The target is UPF0235 protein A2X36_14410, from unclassified Elusimicrobiota.

Target sequence: MTGVPPRIEAAVFLKLRVHPGSKKDSIAKTGPDRYEISVRAPAENGRANAACLDLLGRELGVPPRSIRLIKGGKSPSKIVEVLQR

Starting nanobody, numbered sequentially along its chain: QVQLVESGGGLVQAGGSLRLSCAASRRSDSISWMAWFRQAPGKEREFVAKIAIVVGTTTYGDSVKGRFTISRDNAEYLVYLQMDSLKPEDTAVYYCAARRSGGGRTEPSAFDYWGQGTQVTVSS

In silico complex, binder last:
């Protein structure tokens, strides 16, 4: 009926604390699923969110399009899902 | 302070296999990447493989791709290097290394913590 089952990974959700409008971009892993992120980009028009996902993607070794913002679009406290395929 | 301890090195015939382990301390929650490097006598330290701790993304050096597999067990704070189809050219001291932040890198200077190394010798 079924062949070899596909490799199923648990969804990866990460909790971010984001500081927009910073002097420089930086990222630090502060726990198993937590990151503190500073970006130069301002908060307006989703620019900080885009910069945050780009920096996080480089940190994790995945393209930014694999990271989906789940909560906190307008908040410094964000939750993202990393789409694993 | 993170402590890294390698094990599993030894003498093996060409074509054989060996599995290296690297244990990292509990304080490794701040580690985002781990890697294996190797150094043969008279040569510079060479990147072998790296793994992103959180998502499991892996990258291999060209000389080992298809023969070596890096993996992790986050619950036990362990990283492995399965080495198959070993060649005499794989003879080296193998080092485990860890990086806290800044993304995946392959140069030794980018890594914050290093193990003492374990010898792998592949006889022809």
């Amino acid at each position: 009926m079924t062949g070899v089952p596909p490799r199923i990974e648990a969804a990866v959700f990460l909790k971010l604390r984001v500081h927009p409008g910073s002097k420089k971009d930086s990222i630090a892993k502060t726990g198993p699923d937590r990151y503190e992120i500073s970006v130069r980009a301002p908060a307006e028009n989703g620019r900080a969110n885009a910069a945050c996902l780009d920096l996080l993607g480089r940190e994790l070794g995945v393209p930014p399009r694999s990271i989906r913002l789940i909560k906190g679009g307008k908040s410094p406290s964000k939750i993202v899902e990393v789409l694993q395929r | 302070q993170v402590q890294l301890v390698e094990s599993g090195g030894g003498l093996v015939q060409a074509g054989g296999s060996l599995r290296l382990s690297c244990a990292a301390s509990r304080r490794s929650d701040s580690i985002s990447w781990m890697a294996w490097f190797r150094q043969a006598p008279g040569k510079e330290r060479e990147f072998v493989a790296k793994i992103a701790i959180v998502v499991g993304t892996t990258t291999y050096g060209d000389s080992v791709k298809g023969r070596f597999t890096i993996s992790r067990d986050n619950a036990e704070y362990l990283v492995y290097l399965q080495m198959d189809s070993l060649k005499p050219e794989d003879t080296a001291v193998y080092y485990c290394a860890a990086r806290r932040s800044g993304g995946g890198r392959t140069e030794p200077s980018a890594f914050d913590y290093w193990g003492q190394g374990t010898q792998v010798t592949v006889s022809s």

All structures and effects described here are computed predictions about the binding interface, not measurements.

What does Thr57Asn do in the binder's CDR2? It is predicted to diminish binding. Thr57 only grazes the target's Leu60, Gly61 and Val62, and the variant has no reliable pose, so the contacts leave the loss unexplained.

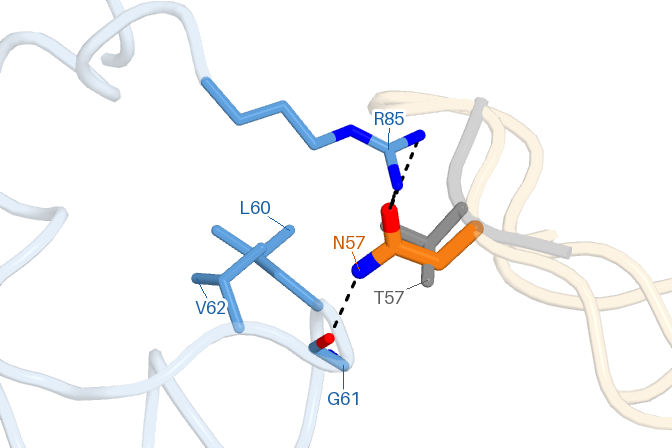
Thr57Asn beside the target's Leu60, Gly61 and Val62, with the old side chain gray, the new one orange and target residues blue. In every panel, a dashed line is a polar contact in that particular model; the description keeps to bonds found in a majority of the models.

What if Thr57Asn comes with Ser101Thr in CDR3? The pair is disfavored by the calculation. The parent's Ser101 hydrogen-bonds to the backbone of the target's Lys29, but the variant cannot be placed with confidence. Since Thr57Asn loses ground alone, this says little about threonine at 101.

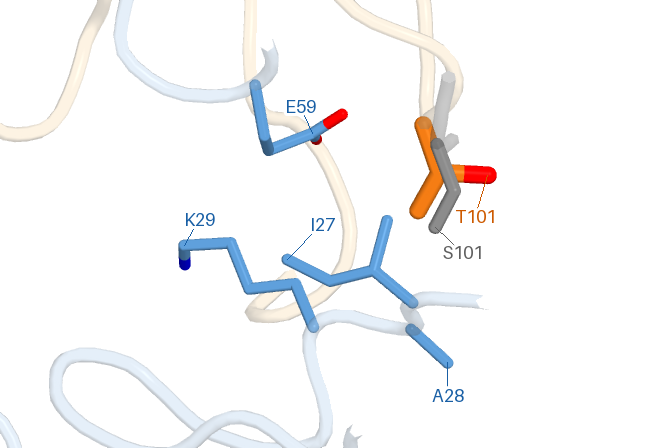
Ser101Thr with the target's Ile27, Ala28, Lys29 and Glu59.

How does Ser32Asp fare in CDR1? The modelled interaction gets weaker. Ser32 hydrogen-bonds to the target's Glu59, and aspartate could bring two negative charges together, though no dependable pose confirms this.

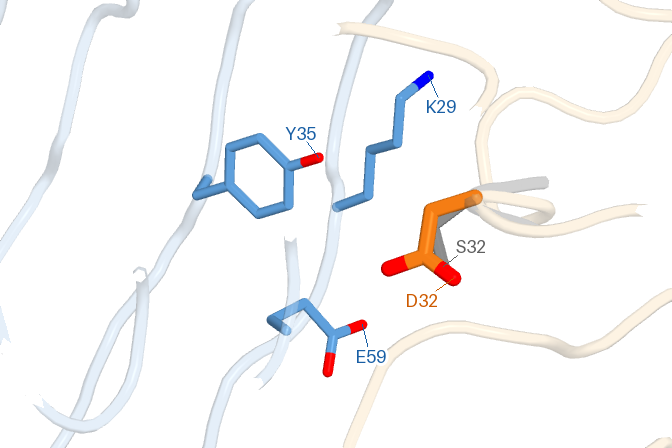
Ser32Asp with the target's Lys29, Tyr35 and Glu59.

Does Ser30Thr, also in CDR1, make a difference? Predicted binding stays about the same. Serine brushes the target's Lys29, and threonine brushes both that residue and the target's Thr30. The binder's Thr57 gains a hydrogen bond to the backbone of the target's Leu60, but the parent is kept.

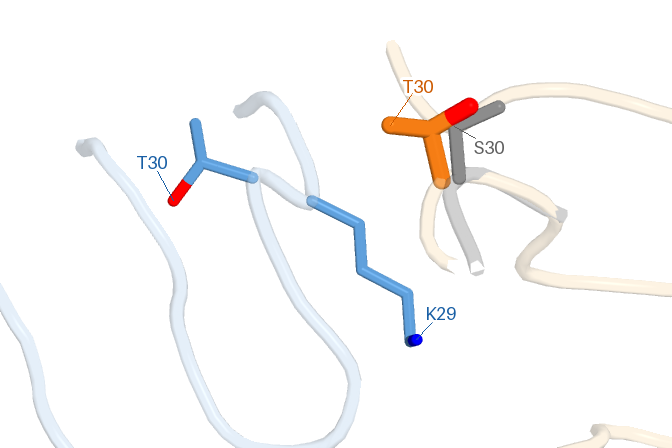
Ser30Thr with the target's Lys29 and Thr30.

And Ser30Thr together with Thr57Asn? The modelled interface is essentially unchanged. Position 30 stays peripheral, while Asn57 hydrogen-bonds to the backbone of the target's Gly61 and the binder's Val55 loses its packing against the target's Val82. Gain and loss may cancel, and neither mutation is retained.

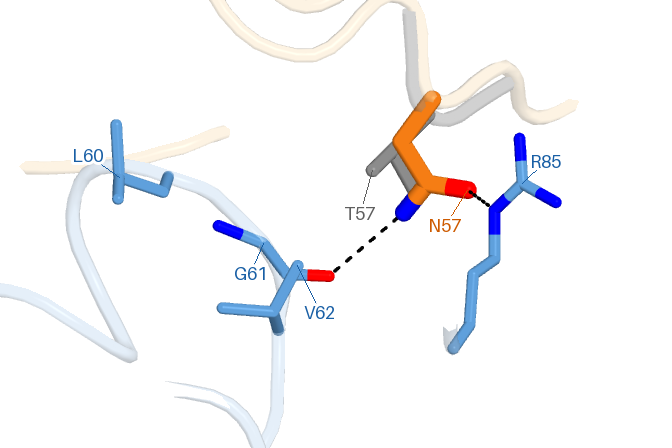
Thr57Asn with the target's Leu60, Gly61 and Val62.

What follows from Gly102Pro in CDR3? The variant is predicted to bind far more weakly. Gly102 hydrogen-bonds through its backbone to the target's Glu59. Proline lacks an amide hydrogen and restricts the loop's shape, either of which could matter, but no trustworthy pose emerges.

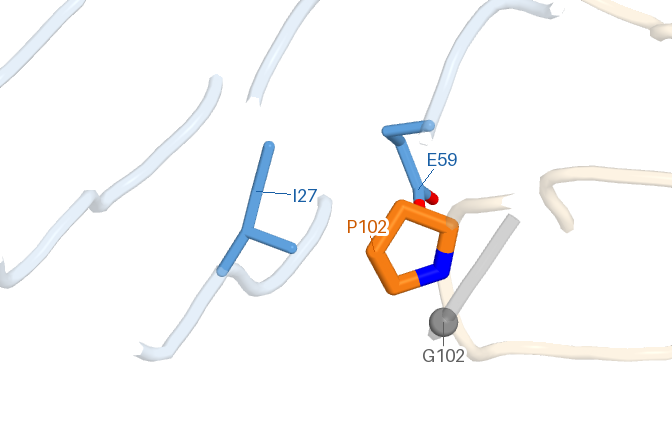
Gly102Pro overlaid on the parent's pose, with the target's Ile27 and Glu59.

What about Ser101Trp, one position earlier? The modelled interface deteriorates sharply, and the pose is uncertain. Serine's small hydroxyl reaches the backbone of the target's Lys29, in a space that probably cannot hold an indole ring.

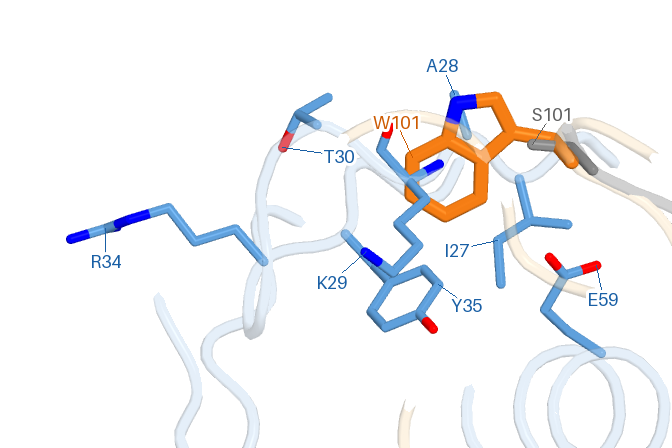
Ser101Trp overlaid on the parent's pose, with the target's Ile27, Ala28, Lys29 and Glu59.

How do Ala52Asn and Thr57Asn act together in CDR2? They are predicted to boost binding, and this variant becomes the parent. Asn52 rests against the target's Leu60, which alanine hardly reached, and Asn57 hydrogen-bonds to the backbone of the target's Gly61. Thr57Asn alone was disfavored, so the fuller contact at 52 seems to matter, though Ala52Asn is not tested alone.

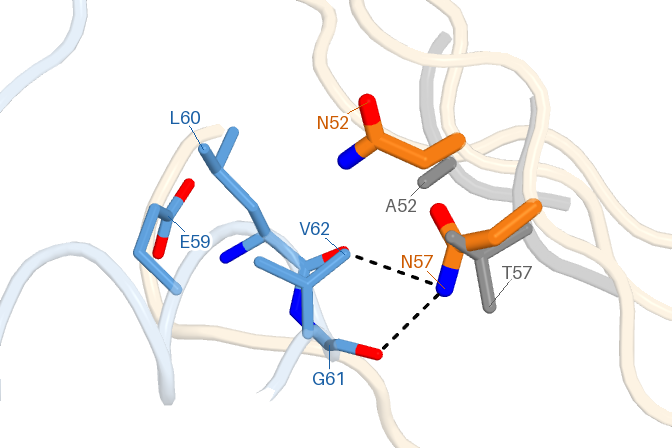
Ala52Asn and Thr57Asn with the target's Glu59, Leu60, Gly61 and Val62.

What happens with Val55Tyr in CDR2 and Ser101Phe in CDR3? The calculation strongly disfavors them and yields no reliable pose. In the parent, Val55 packs against the target's Leu60 and Val82, while Ser101 sits against its Ala28 and bonds to its Lys29 backbone. Either aromatic ring might be too bulky.

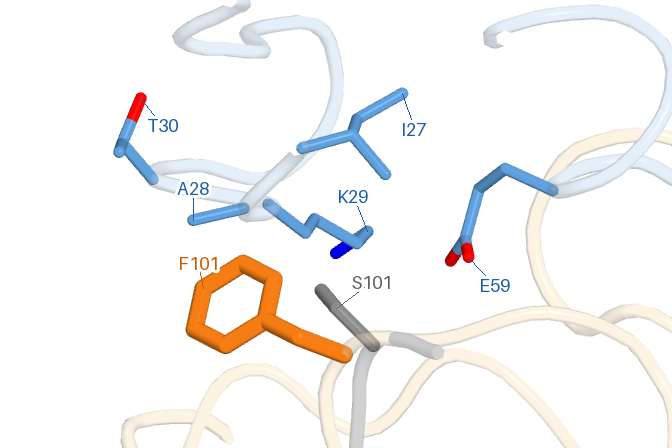
Ser101Phe overlaid on the parent's pose, with the target's Ile27, Ala28, Lys29 and Glu59.

And with Ser30Asn and Ser101Lys? The modelled interaction gets much weaker, again without a credible pose. Ser30 hardly meets the target, so suspicion falls on replacing the closely fitted Ser101 with a long, positive side chain near the target's Lys29. The pairing leaves this unproven.

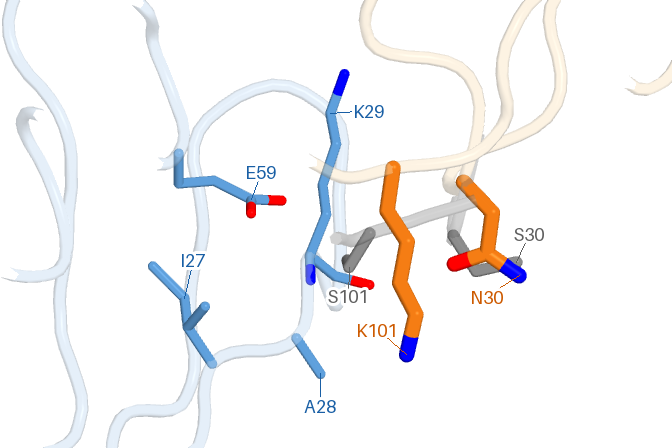
Ser30Asn and Ser101Lys with the target's Ile27, Ala28, Lys29 and Glu59.

What does Val54Ser do in CDR2? The modelled interface improves, and the mutation is carried forward. Valine packed against the target's Leu14 and Lys29, whereas serine lies against its Tyr35 and hydrogen-bonds to it. The binder's Val55 also gains contact with the target's Val12. A small hydroxyl apparently suits the tyrosine and may let the loop settle closer.

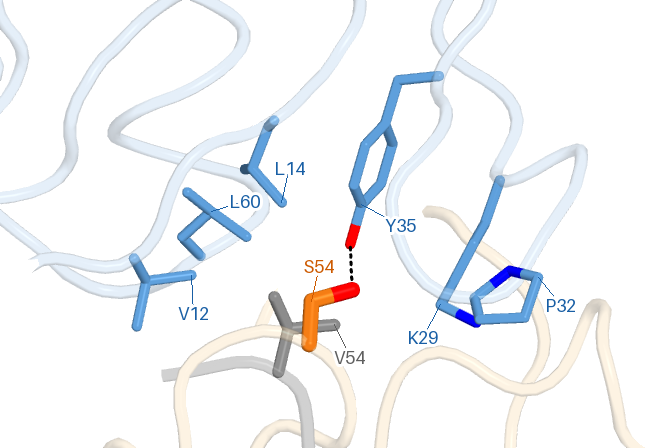
Val54Ser with the target's Val12, Leu14, Lys29 and Tyr35.

How do Asn57Gln and Ser101Thr fare on this parent? The variant is predicted to bind more tightly, and both mutations are kept. Gln57 gives up asparagine's hydrogen bonds to the backbone of the target's Leu60 and Gly61, and packs against Gly61 and Val62. Thr101 shifts serine's hydrogen bond from the target's Lys29 backbone to that of Ile27, and contacts Ile27, Ala28, Lys29 and Glu59. The binder's Trp33 adds a bond to that glutamate. Threonine's extra methyl may fill space while preserving the hydroxyl, but the credit cannot be divided.

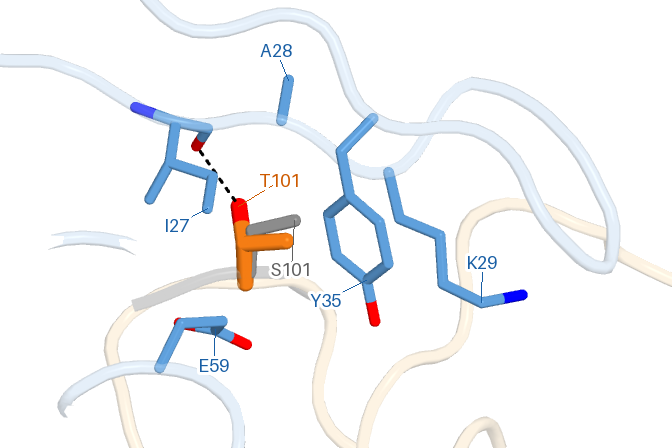
Ser101Thr with the target's Ile27, Ala28, Lys29 and Glu59.

What comes of Ile31Pro in CDR1 with Gly103Trp in CDR3? They are predicted to diminish binding greatly. Position 31 keeps its backbone bond to the target's Lys29. Trp103 trades glycine's backbone bond to the target's Glu59 for packing against Ile27, Leu55, Arg58 and Glu59. The binder's Ser30 and Ser54 gain bonds to the target's Lys29, but its Asp29 loses hold of the target's Lys29, Gly31 and Pro32. The added packing seems a poor exchange for those anchors.

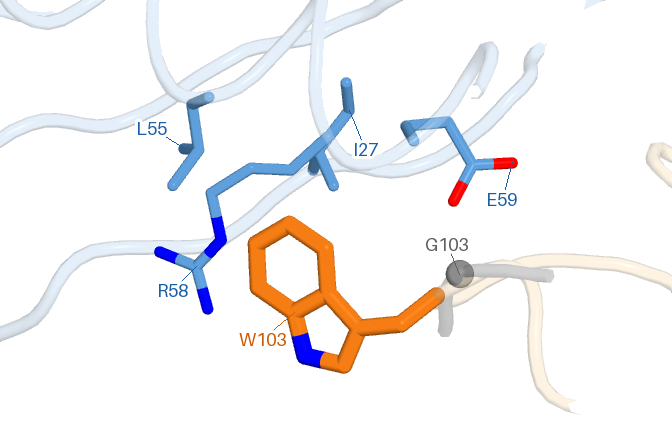
Gly103Trp with the target's Ile27, Leu55, Arg58 and Glu59.

What about Trp33Thr in CDR1 with Val55Leu in CDR2? Predicted binding is far weaker, and no pose is convincing. Trp33 bonds to the target's Glu59 and covers Leu60 and Gly61, a reach threonine probably cannot match. Val55 fits against the target's Val12, Leu60 and Val82, with a backbone bond to Gln84, and leucine may disturb that fit. Either mutation could be responsible.

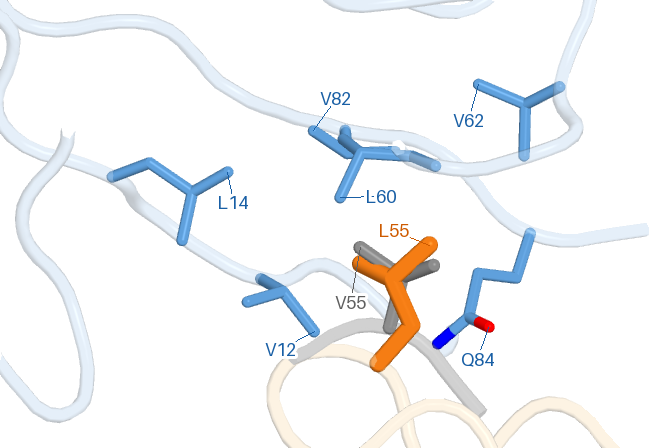
Val55Leu with the target's Val12, Leu60, Val82 and Gln84.

How does Ser32Asp behave on the current parent? This time the calculation shows little change, and the parent stays. Aspartate loses serine's bond to the target's Glu59 and sits near its like charge, but bonds to the target's Tyr35 and packs against Tyr35 and Lys29. Elsewhere, the binder's Ser54 gains a bond to the target's Lys29, while its Asp29 loses one and its Trp33 leaves the target's Gly61. The exchanges appear to balance, showing how a mutation's effect can depend on its surroundings.

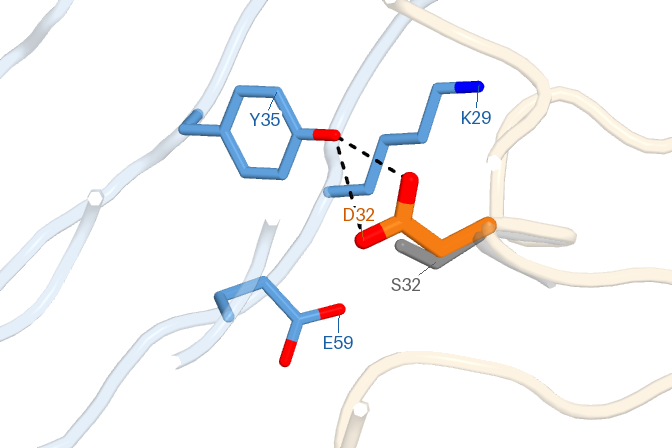
Ser32Asp with the target's Lys29, Tyr35 and Glu59.

Do Asp29Val and Ser30Asp alter things in CDR1? The modelled interaction holds roughly steady, and neither is adopted. Like aspartate, Val29 makes a backbone bond to the target's Lys29 and packs against Gly31 and Pro32, while position 30 still just skims Lys29. A main-chain bond needs no particular side chain, which may explain the tolerance.

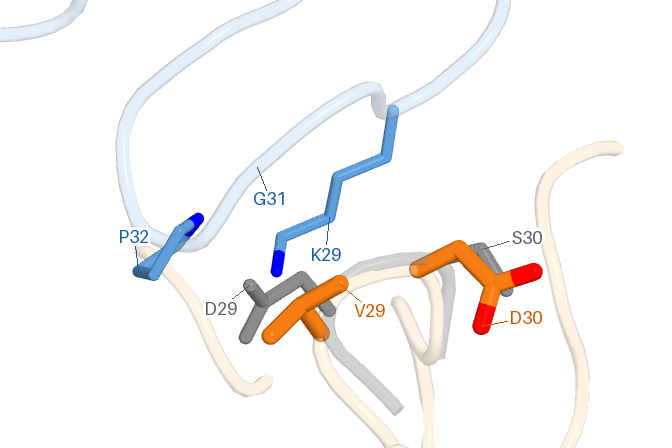
Asp29Val and Ser30Asp with the target's Lys29, Gly31 and Pro32.

What is the effect of Ser32Ala with Gly103Leu? The modelled interface deteriorates. Both positions lose their hydrogen bonds to the target's Glu59, with Ala32 left in faint contact and Leu103 leaning on the target's Arg58. The binder's Thr101 also loses the target's Ile27, and its Trp33 loses the target's Gly61. Stripping polar partners from the glutamate is a plausible cause.

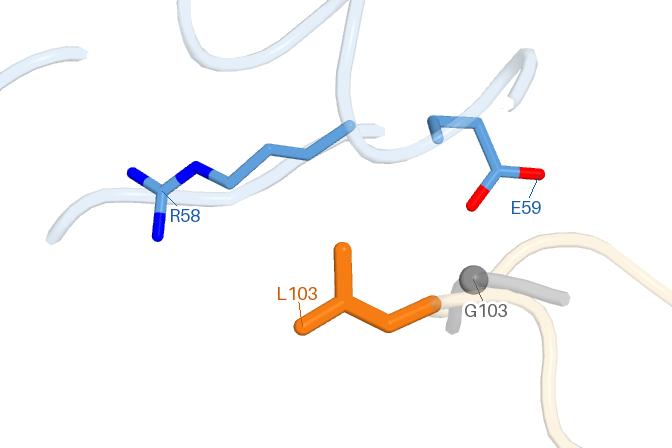
Gly103Leu with the target's Arg58 and Glu59.

What does Gly102Arg do in CDR3? It is favored by the calculation and is kept. Arginine gives up glycine's backbone bond to the target's Glu59 and only grazes Ile27 and Ala28, so the benefit seems indirect. The binder's Thr101 and Gly103 now form backbone-to-backbone bonds with the target's Lys29 and Ile27, respectively, and Thr101 bonds to Glu59. This pairing along the target's strand apparently outweighs the loss of one Trp33 bond to Glu59 and of Thr101's earlier bond to Ile27 and packing against Lys29.

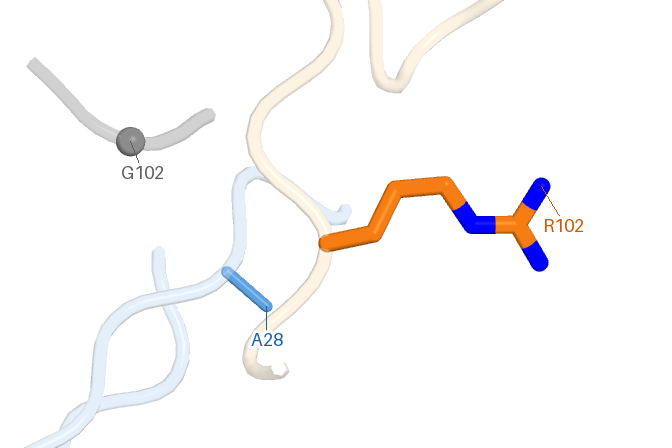
Gly102Arg near the target's Ala28, with the previous binder overlaid on the new pose.

Which design comes out best overall? It is this last variant, carrying Ala52Asn, Val54Ser, Thr57Gln, Ser101Thr and Gly102Arg. It is predicted to bind far more tightly than the start, with a confidently modelled interface.

Final sequence: QVQLVESGGGLVQAGGSLRLSCAASRRSDSISWMAWFRQAPGKEREFVAKINISVGQTTYGDSVKGRFTISRDNAEYLVYLQMDSLKPEDTAVYYCAARRTRGGRTEPSAFDYWGQGTQVTVSS

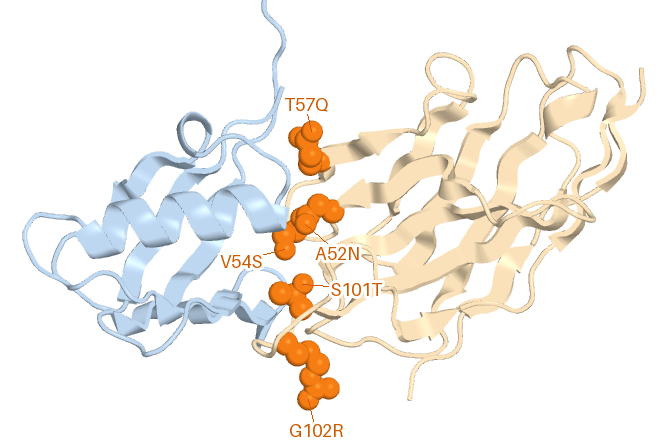
The final complex, with the target pale blue, the binder pale orange and side chains that differ from the start as orange spheres.

So what does this target want from a binder? The predictions favor main-chain bonds to its strand at Ile27 and Lys29, supplied by binder positions 29, 31, 101 and 103. They favor a small hydroxyl-bearing residue at 101, glycine at 103 and arginine at 102, where it may shape the loop.

On the target's helix, Glu59 is served by hydrogen bonds from the binder's Ser32, Trp33 and Thr101, and Leu60 by packing from Trp33, Asn52 and Val55. That compact valine also reaches the target's Val12 and Val82. Serine at 54 suits the target's Tyr35, and glutamine at 57 lies against its Gly61 and Val62.

The predictions argue against proline at 102 and tryptophan at 101. Less certainly, because they come with other mutations, they argue against phenylalanine or lysine at 101, larger residues at 55 or 103, proline at 31 and giving up Trp33. Aspartate at 32 is neutral at best, while the side chains at 29 and 30 appear to offer some freedom.